# Side-chain substitutions in a minibinder against an RNase A-like domain

The target was an RNase A-like domain-containing protein from Burkholderiaceae.

Target sequence: MSSFTNLERAEWAISEVMRAHTTQIRKWAECSGSGGPLTLTQRVASDVGYGIARQTGKMTRMNEVVVVLKYQTYNGMPYYILTAYVG

Starting binder sequence: DLEIVANIVALFRWVLEQSEEVTEAKLDSIRNFIIFRLGKVGDKRIFKKVLKRLKERQPPQVKKNPKLFKRFMKQLRKYLRETYGEDDDD

Predicted starting complex, target first:
């Protein structure tokens, strides 16, 4: 199980991943999102979340972020963030 | 979970930061997407949180156009009122 520490950290982390992959996102969207969702993984400069090991209950701070974009045109938006998480 | 709020706010900022010019049409598209996304959640509390964060996290491009942003927020607040007004007392 993992989670972002708080809303501010989640917003920052997602924005950093998006900014770092702007060209990849644009190219993926230009191909109409072929192949399905785009998954972006990046280690950010600060801990932004935590994970809890199911077997031990140990909490670990995390700074690796995954952002998943889905190509689906709705009201002029060609894609959106389907999910984002640490881990 | 705050994930949905963060996703909406981050997308809002990223789309506007990529734009050379903030237009009414662009904000209308973002508004409609937010309504679509939050309508699937059906949670007034999350909707209110999104509105608060959108106001707090305005990118510079929107701060230069306060009239457009006020209209954008007014339309979102109208949707919130129409969708959750009387049901809010339950």
């Amino acid at each position: 199980m993992s989670s972002f520490t708080n809303l501010e950290r989640a917003e920052w982390a997602i924005s950093e991943v998006m900014r770092a992959h702007t060209t990849q996102i644009r190219k993926w969207a230009e191909c109409s999102g072929s192949g399905g969702p785009l998954t972006l993984t990046q280690r950010v400069a600060s801990d932004v979340g935590y994970g809890i090991a199911r077997q031990t209950g140990k909490m670990t701070r995390m700074n690796e972020v995954v952002v998943v974009l889905k190509y689906q045109t709705y009201n002029g938006m060609p894609y959106y963030i389907l999910t984002a998480y640490v881990g | 979970d705050l994930e949905i709020v963060a996703n909406i706010v981050a997308l809002f900022r990223w789309v506007l930061e990529q734009s050379e010019e903030v237009t009414e049409a662009k904000l209308d598209s973002i508004r409609n997407f937010i309504i679509f996304r939050l309508g699937k959640v059906g949670d007034k509390r999350i909707f209110k949180k999104v509105l608060k964060r959108l106001k707090e996290r305005q990118p510079p491009q929107v701060k230069k156009n306060p009239k457009l942003f006020k209209r954008f927020m007014k339309q979102l607040r109208k949707y919130l009122r129409e969708t959750y007004g009387e049901d809010d007392d339950d």

The structures and binding effects described here, however plausible, were computed rather than measured.

## 1. L2→V and A6→P

With L2→V and A6→P, the binder scored level with the starting design, which remained the baseline. Its L2 had rested against target N6 and L7, whereas valine only grazed L7. In the first helix, proline kept alanine's contacts with target A10 and E11 and added L7, while binder E3 lost its hydrogen bonds. Proline may have been tolerated because it sat near the start of the helix.

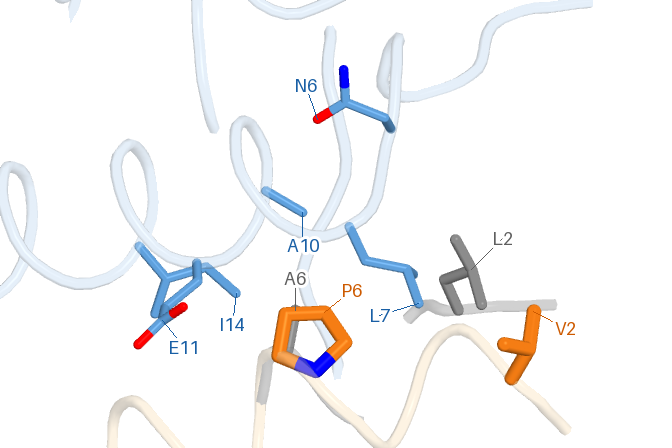
A6→P and L2→V near target N6, L7, A10 and E11, with old side chains gray, new ones orange and target residues blue. Dashes in these pictures mark polar contacts in a single prediction; only those that persist from model to model count as bonds in the text.

## 2. A6→N and R57→K

The pair A6→N and R57→K was predicted to diminish binding sharply and was discarded. Binder A6 had lain against target A10 and E11, and loop residue R57 had formed a salt bridge with E11. The variant could not be placed reliably, leaving the cause open: asparagine might have suited alanine's site poorly, or lysine might have lacked arginine's reach.

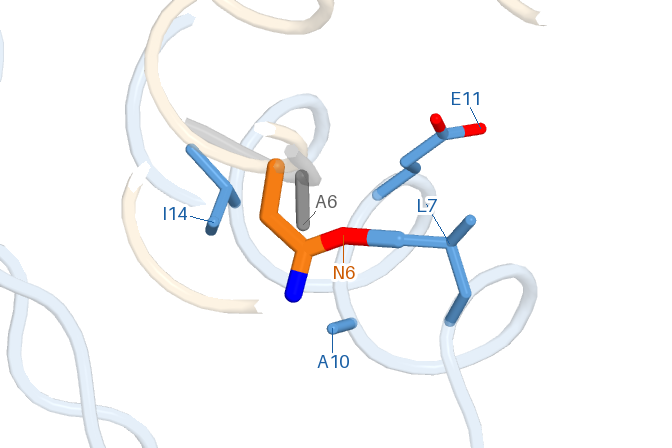
A6→N beside target L7, A10, E11 and I14.

## 3. E3→M and L11→Q

Combining E3→M with L11→Q left predicted binding about unchanged, and the baseline stood. Binder position 3 exchanged hydrogen bonds to target T83 and the A84 backbone for nonpolar contact with F4 and A84. Position 11 made roughly the opposite trade: leucine had touched target M77 and Y80, while glutamine kept Y80 and hydrogen-bonded to the backbone of Y79 and I81.

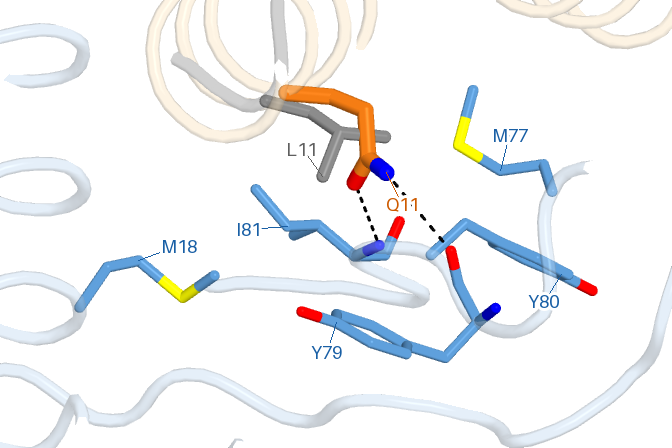
L11→Q among target M77, Y79, Y80 and I81.

## 4. W14→Y and K49→L

The variant carrying W14→Y and K49→L scored above the starting design and became the baseline. Tryptophan in the binder's first helix had spanned target M18, T22, I25 and Y79, and the smaller tyrosine retained only M18 and I25. In the third helix, leucine met target L7 as lysine had. A nonpolar partner might have suited L7 better, but the contacts alone did not explain the gain.

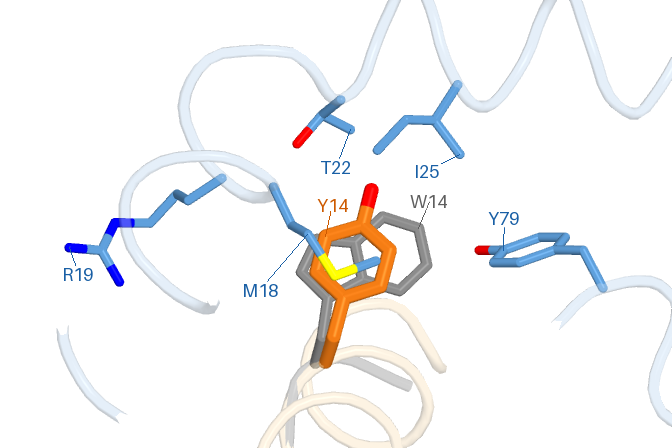
W14→Y facing target M18, T22, I25 and Y79.

## 5. A10→L and N32→Q

After A10→L and N32→Q, the binder was far less likely to bind, by the model, and neither substitution was kept. Binder A10 had sat against target I14, and N32, in the second helix, against target N75. No dependable complex emerged. Leucine could have crowded a space sized for a methyl group, although the longer glutamine could not be cleared of blame.

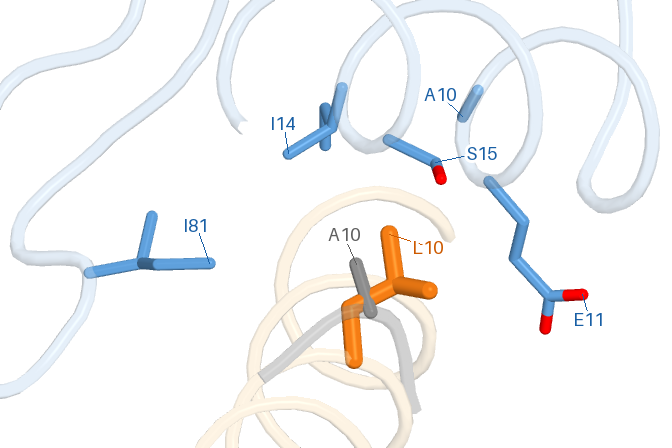
A10→L next to target E11, I14 and I81.

## 6. E3→Y and Y14→M

Together, E3→Y and Y14→M scored far below the baseline and were dropped. Binder E3 had hydrogen-bonded to target T83 and A84, and Y14 had covered target M18 and I25. The variant's binding geometry was too uncertain to interpret. A rigid ring might not have fitted at position 3, or position 14 might have needed one.

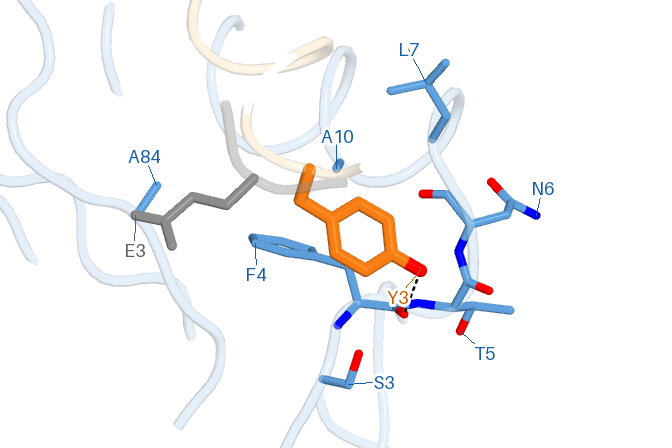
E3→Y near target F4, L7 and A84.

## 7. N32→H and F33→Y

Introducing N32→H and F33→Y made little difference to predicted binding, so the baseline was retained. In the binder's second helix, histidine preserved the contact with target N75. Tyrosine stayed against target Y80 but lost phenylalanine's contact with M77. Elsewhere, binder L11 gained target I81 and R37 lost a hydrogen bond to the target L82 backbone, shifts that may have balanced out.

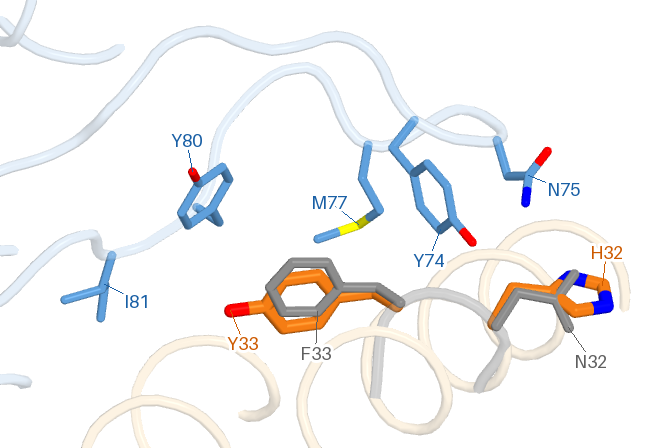
F33→Y and N32→H beside target N75, M77 and Y80.

## 8. E3→I and L16→T

E3→I with L16→T was predicted to boost binding, and both were carried forward. Isoleucine gave up glutamate's hydrogen bonds to target T83 and A84 and settled against target F4. Binder position 16 had no consistent target contact before or after. Replacing a charge near F4 with a hydrophobic group may have helped, but an indirect effect of threonine remained possible.

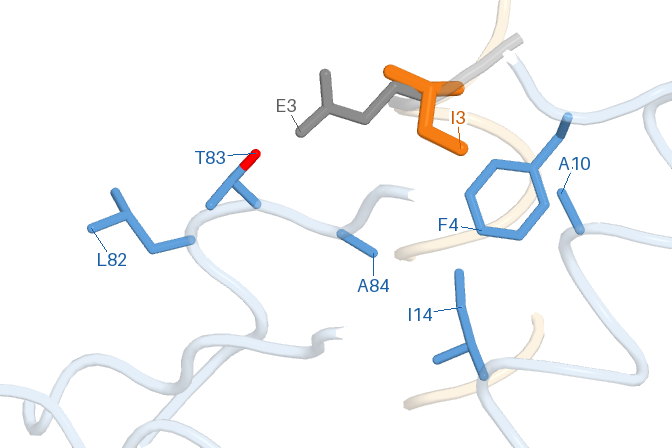
E3→I near target F4, T83 and A84.

## 9. L11→I and R57→F

A variant bearing L11→I and R57→F fell far below the baseline and was set aside. At binder position 11, isoleucine kept target Y79 and gained I81 but lost M77 and Y80. Phenylalanine at position 57 only brushed target E11, abolishing arginine's salt bridge. Either loss could have mattered, although both variants lacking R57 had now fared very poorly.

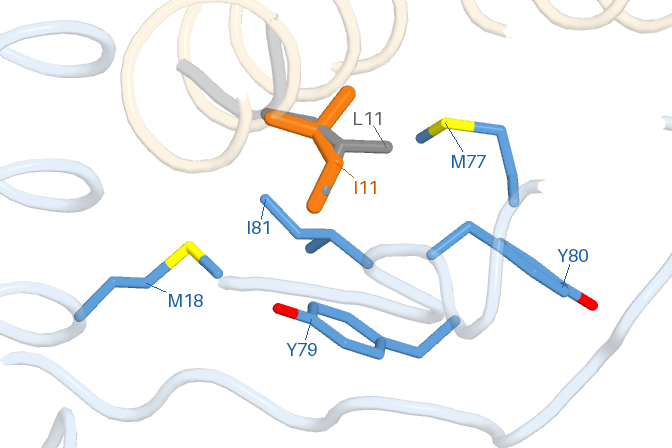
L11→I among target M77, Y79, Y80 and I81.

## 10. V5→M and R37→L

V5→M and R37→L made the binder less likely to bind, by the model, and were not adopted. Binder V5 had rested on target L7, which methionine scarcely reached. In the second helix, R37 had lain along target Y80, whereas the shorter leucine found no lasting partner. Contact thus thinned at both sites, probably outweighing new contacts between binder L2 and target N6 and L7.

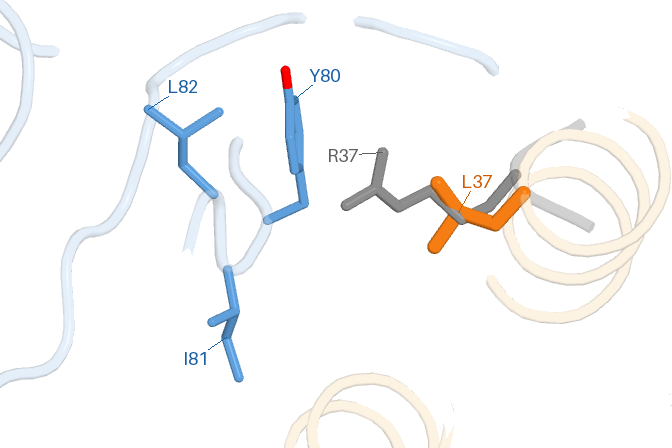
R37→L beside target Y80, I81 and L82.

## 11. V15→E and F33→M

With V15→E and F33→M, the design scored above the baseline and replaced it. Binder V15 had hardly reached target M77, but glutamate lay against both M77 and Y79 and hydrogen-bonded to Y79. Methionine preserved phenylalanine's contacts with target M77 and Y80. Binder L11 also gained target I81, and R37 hydrogen-bonded to the I81 backbone. Glutamate's reach and flexible methionine's fit were both plausible contributors.

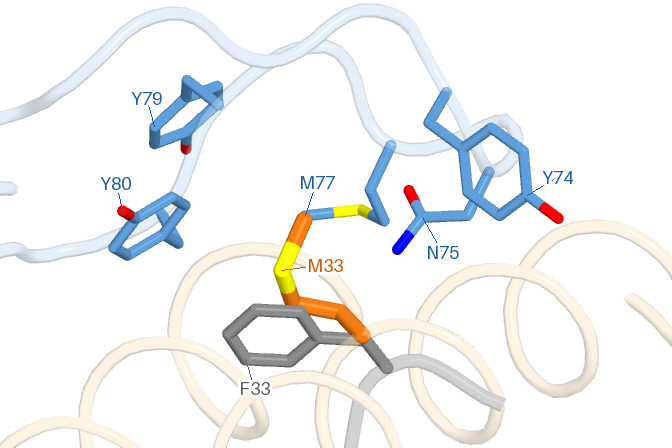
F33→M against target M77, Y79 and Y80.

## 12. L2→Y and L11→Q

The combination of L2→Y and L11→Q scored on a par with the baseline, which was kept. Tyrosine at binder position 2, like leucine, only skimmed target L7. Glutamine surrendered L11's contacts with target M77, Y80 and I81 but stayed against Y79 and hydrogen-bonded to its backbone, perhaps compensating for the lost hydrophobic surface.

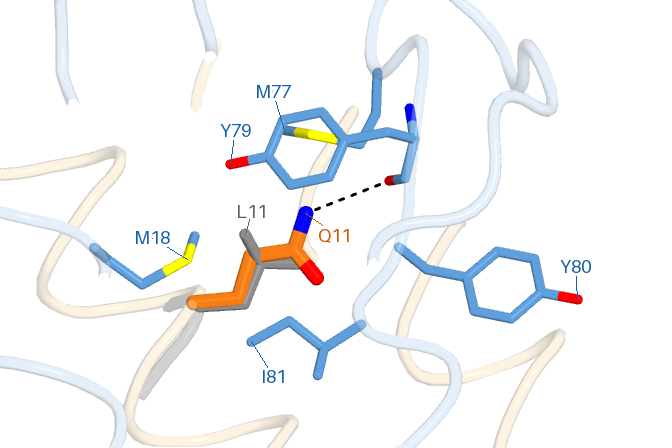
L11→Q with target M77, Y79, Y80 and I81.

## 13. L2→Y and K40→E

Pairing L2→Y with K40→E neither raised nor lowered predicted binding appreciably, and the baseline held. This time the binder's tyrosine leaned on target L7 and hydrogen-bonded to the F4 backbone, with no evident benefit. Binder position 40 made no stable target contact with either charge.

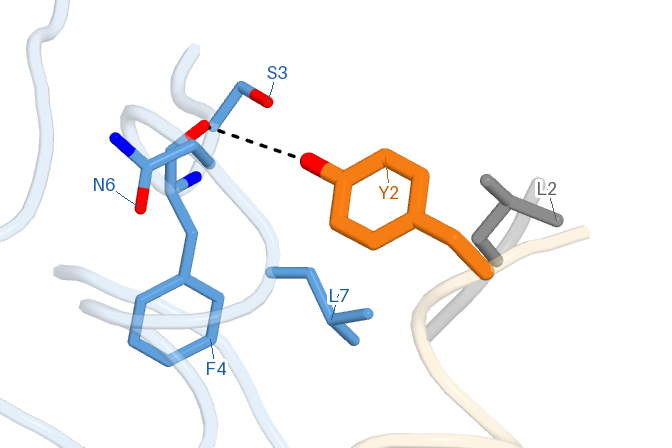
L2→Y near target F4, N6 and L7.

## 14. L2→Y and S29→A

The binder with L2→Y and S29→A was about as likely to bind, by the model, as the baseline, which stayed in place. Tyrosine again made only glancing contact with target L7. In the second helix, alanine met target G76 and M77 just as serine had, suggesting that the hydroxyl was dispensable.

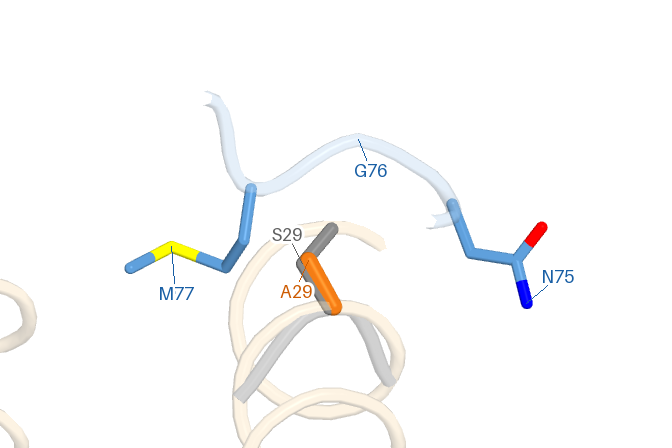
S29→A against target N75, G76 and M77.

## 15. L11→Q and R45→E

L11→Q alongside R45→E scored much like the baseline and was not taken forward. Glutamine again traded leucine's broad contact for a hydrogen bond to the target Y79 backbone, and binder M33 lost target Y80. Position 45, in the binder's third helix, had no regular target partner, consistent with its tolerance of charge reversal.

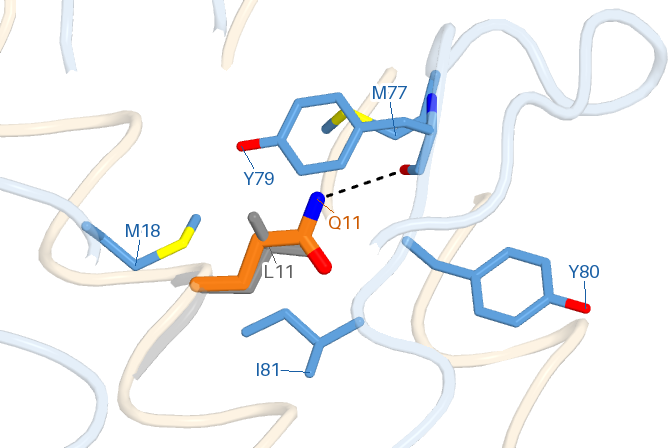
L11→Q beside target M77, Y79 and Y80.

## 16. V9→T and E15→K

V9→T and E15→K were predicted to diminish binding, leaving the baseline intact. Threonine kept binder V9's contact with target E11 and added a hydrogen bond. Lysine still touched target M77 and Y79 but lost glutamate's hydrogen bond to Y79, and binder L11 slipped off target I81. The lost hydrogen bond offered one explanation, though threonine's polarity could also have been costly.

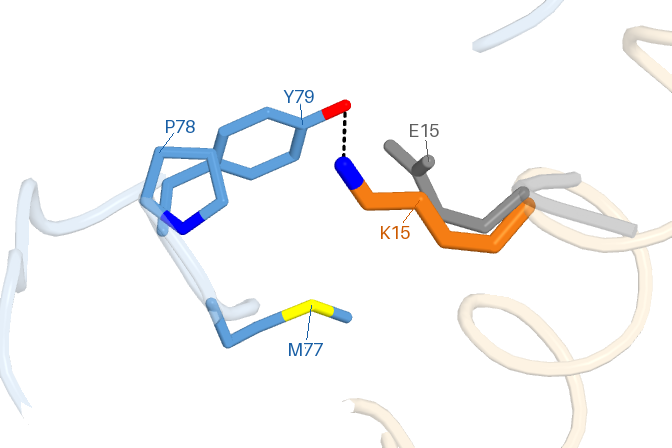
E15→K next to target M77, P78 and Y79.

## What the predictions favored

The best design combined E3→I, W14→Y, V15→E, L16→T, F33→M and K49→L. It scored far above the starting design, with a confidently predicted interface.

Final binder sequence: DLIIVANIVALFRYETEQSEEVTEAKLDSIRNMIIFRLGKVGDKRIFKLVLKRLKERQPPQVKKNPKLFKRFMKQLRKYLRETYGEDDDD

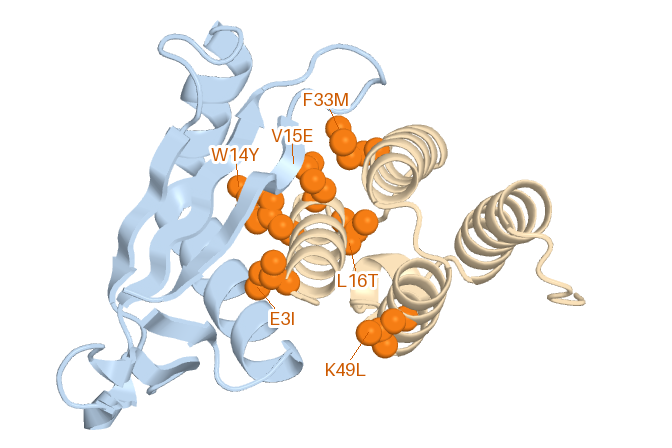
The final complex, with the target pale blue, the binder pale orange and side chains differing from the start as orange spheres.

Because substitutions came in pairs, preferences at single positions remained inferences. Around target M77 and Y79–I81, the predictions favored leucine at binder position 11 (glutamine was comparable), a hydrogen-bond acceptor such as glutamate at 15, methionine at 33 and a long arginine at 37. Aromatic Y14 covered target M18 and, in the final model, hydrogen-bonded to T22, while binder E17 formed a salt bridge with target R19.

Near the target's N-terminus, the favored design offered hydrophobic I3 and V5 to target F4 and L7, and small alanines at 6 and 10 to target A10, E11 and I14. Binder R53 and R57 supplied positive charge to target E11, with R53 also reaching E8. Binder positions 2, 40 and 45 appeared permissive.

The predictions argued against replacing R57 or R37, placing lysine at 15, enlarging A10, or introducing asparagine at 6, tyrosine at 3 or methionine at 14. Additional hydrogen bonds did not by themselves ensure better predicted binding.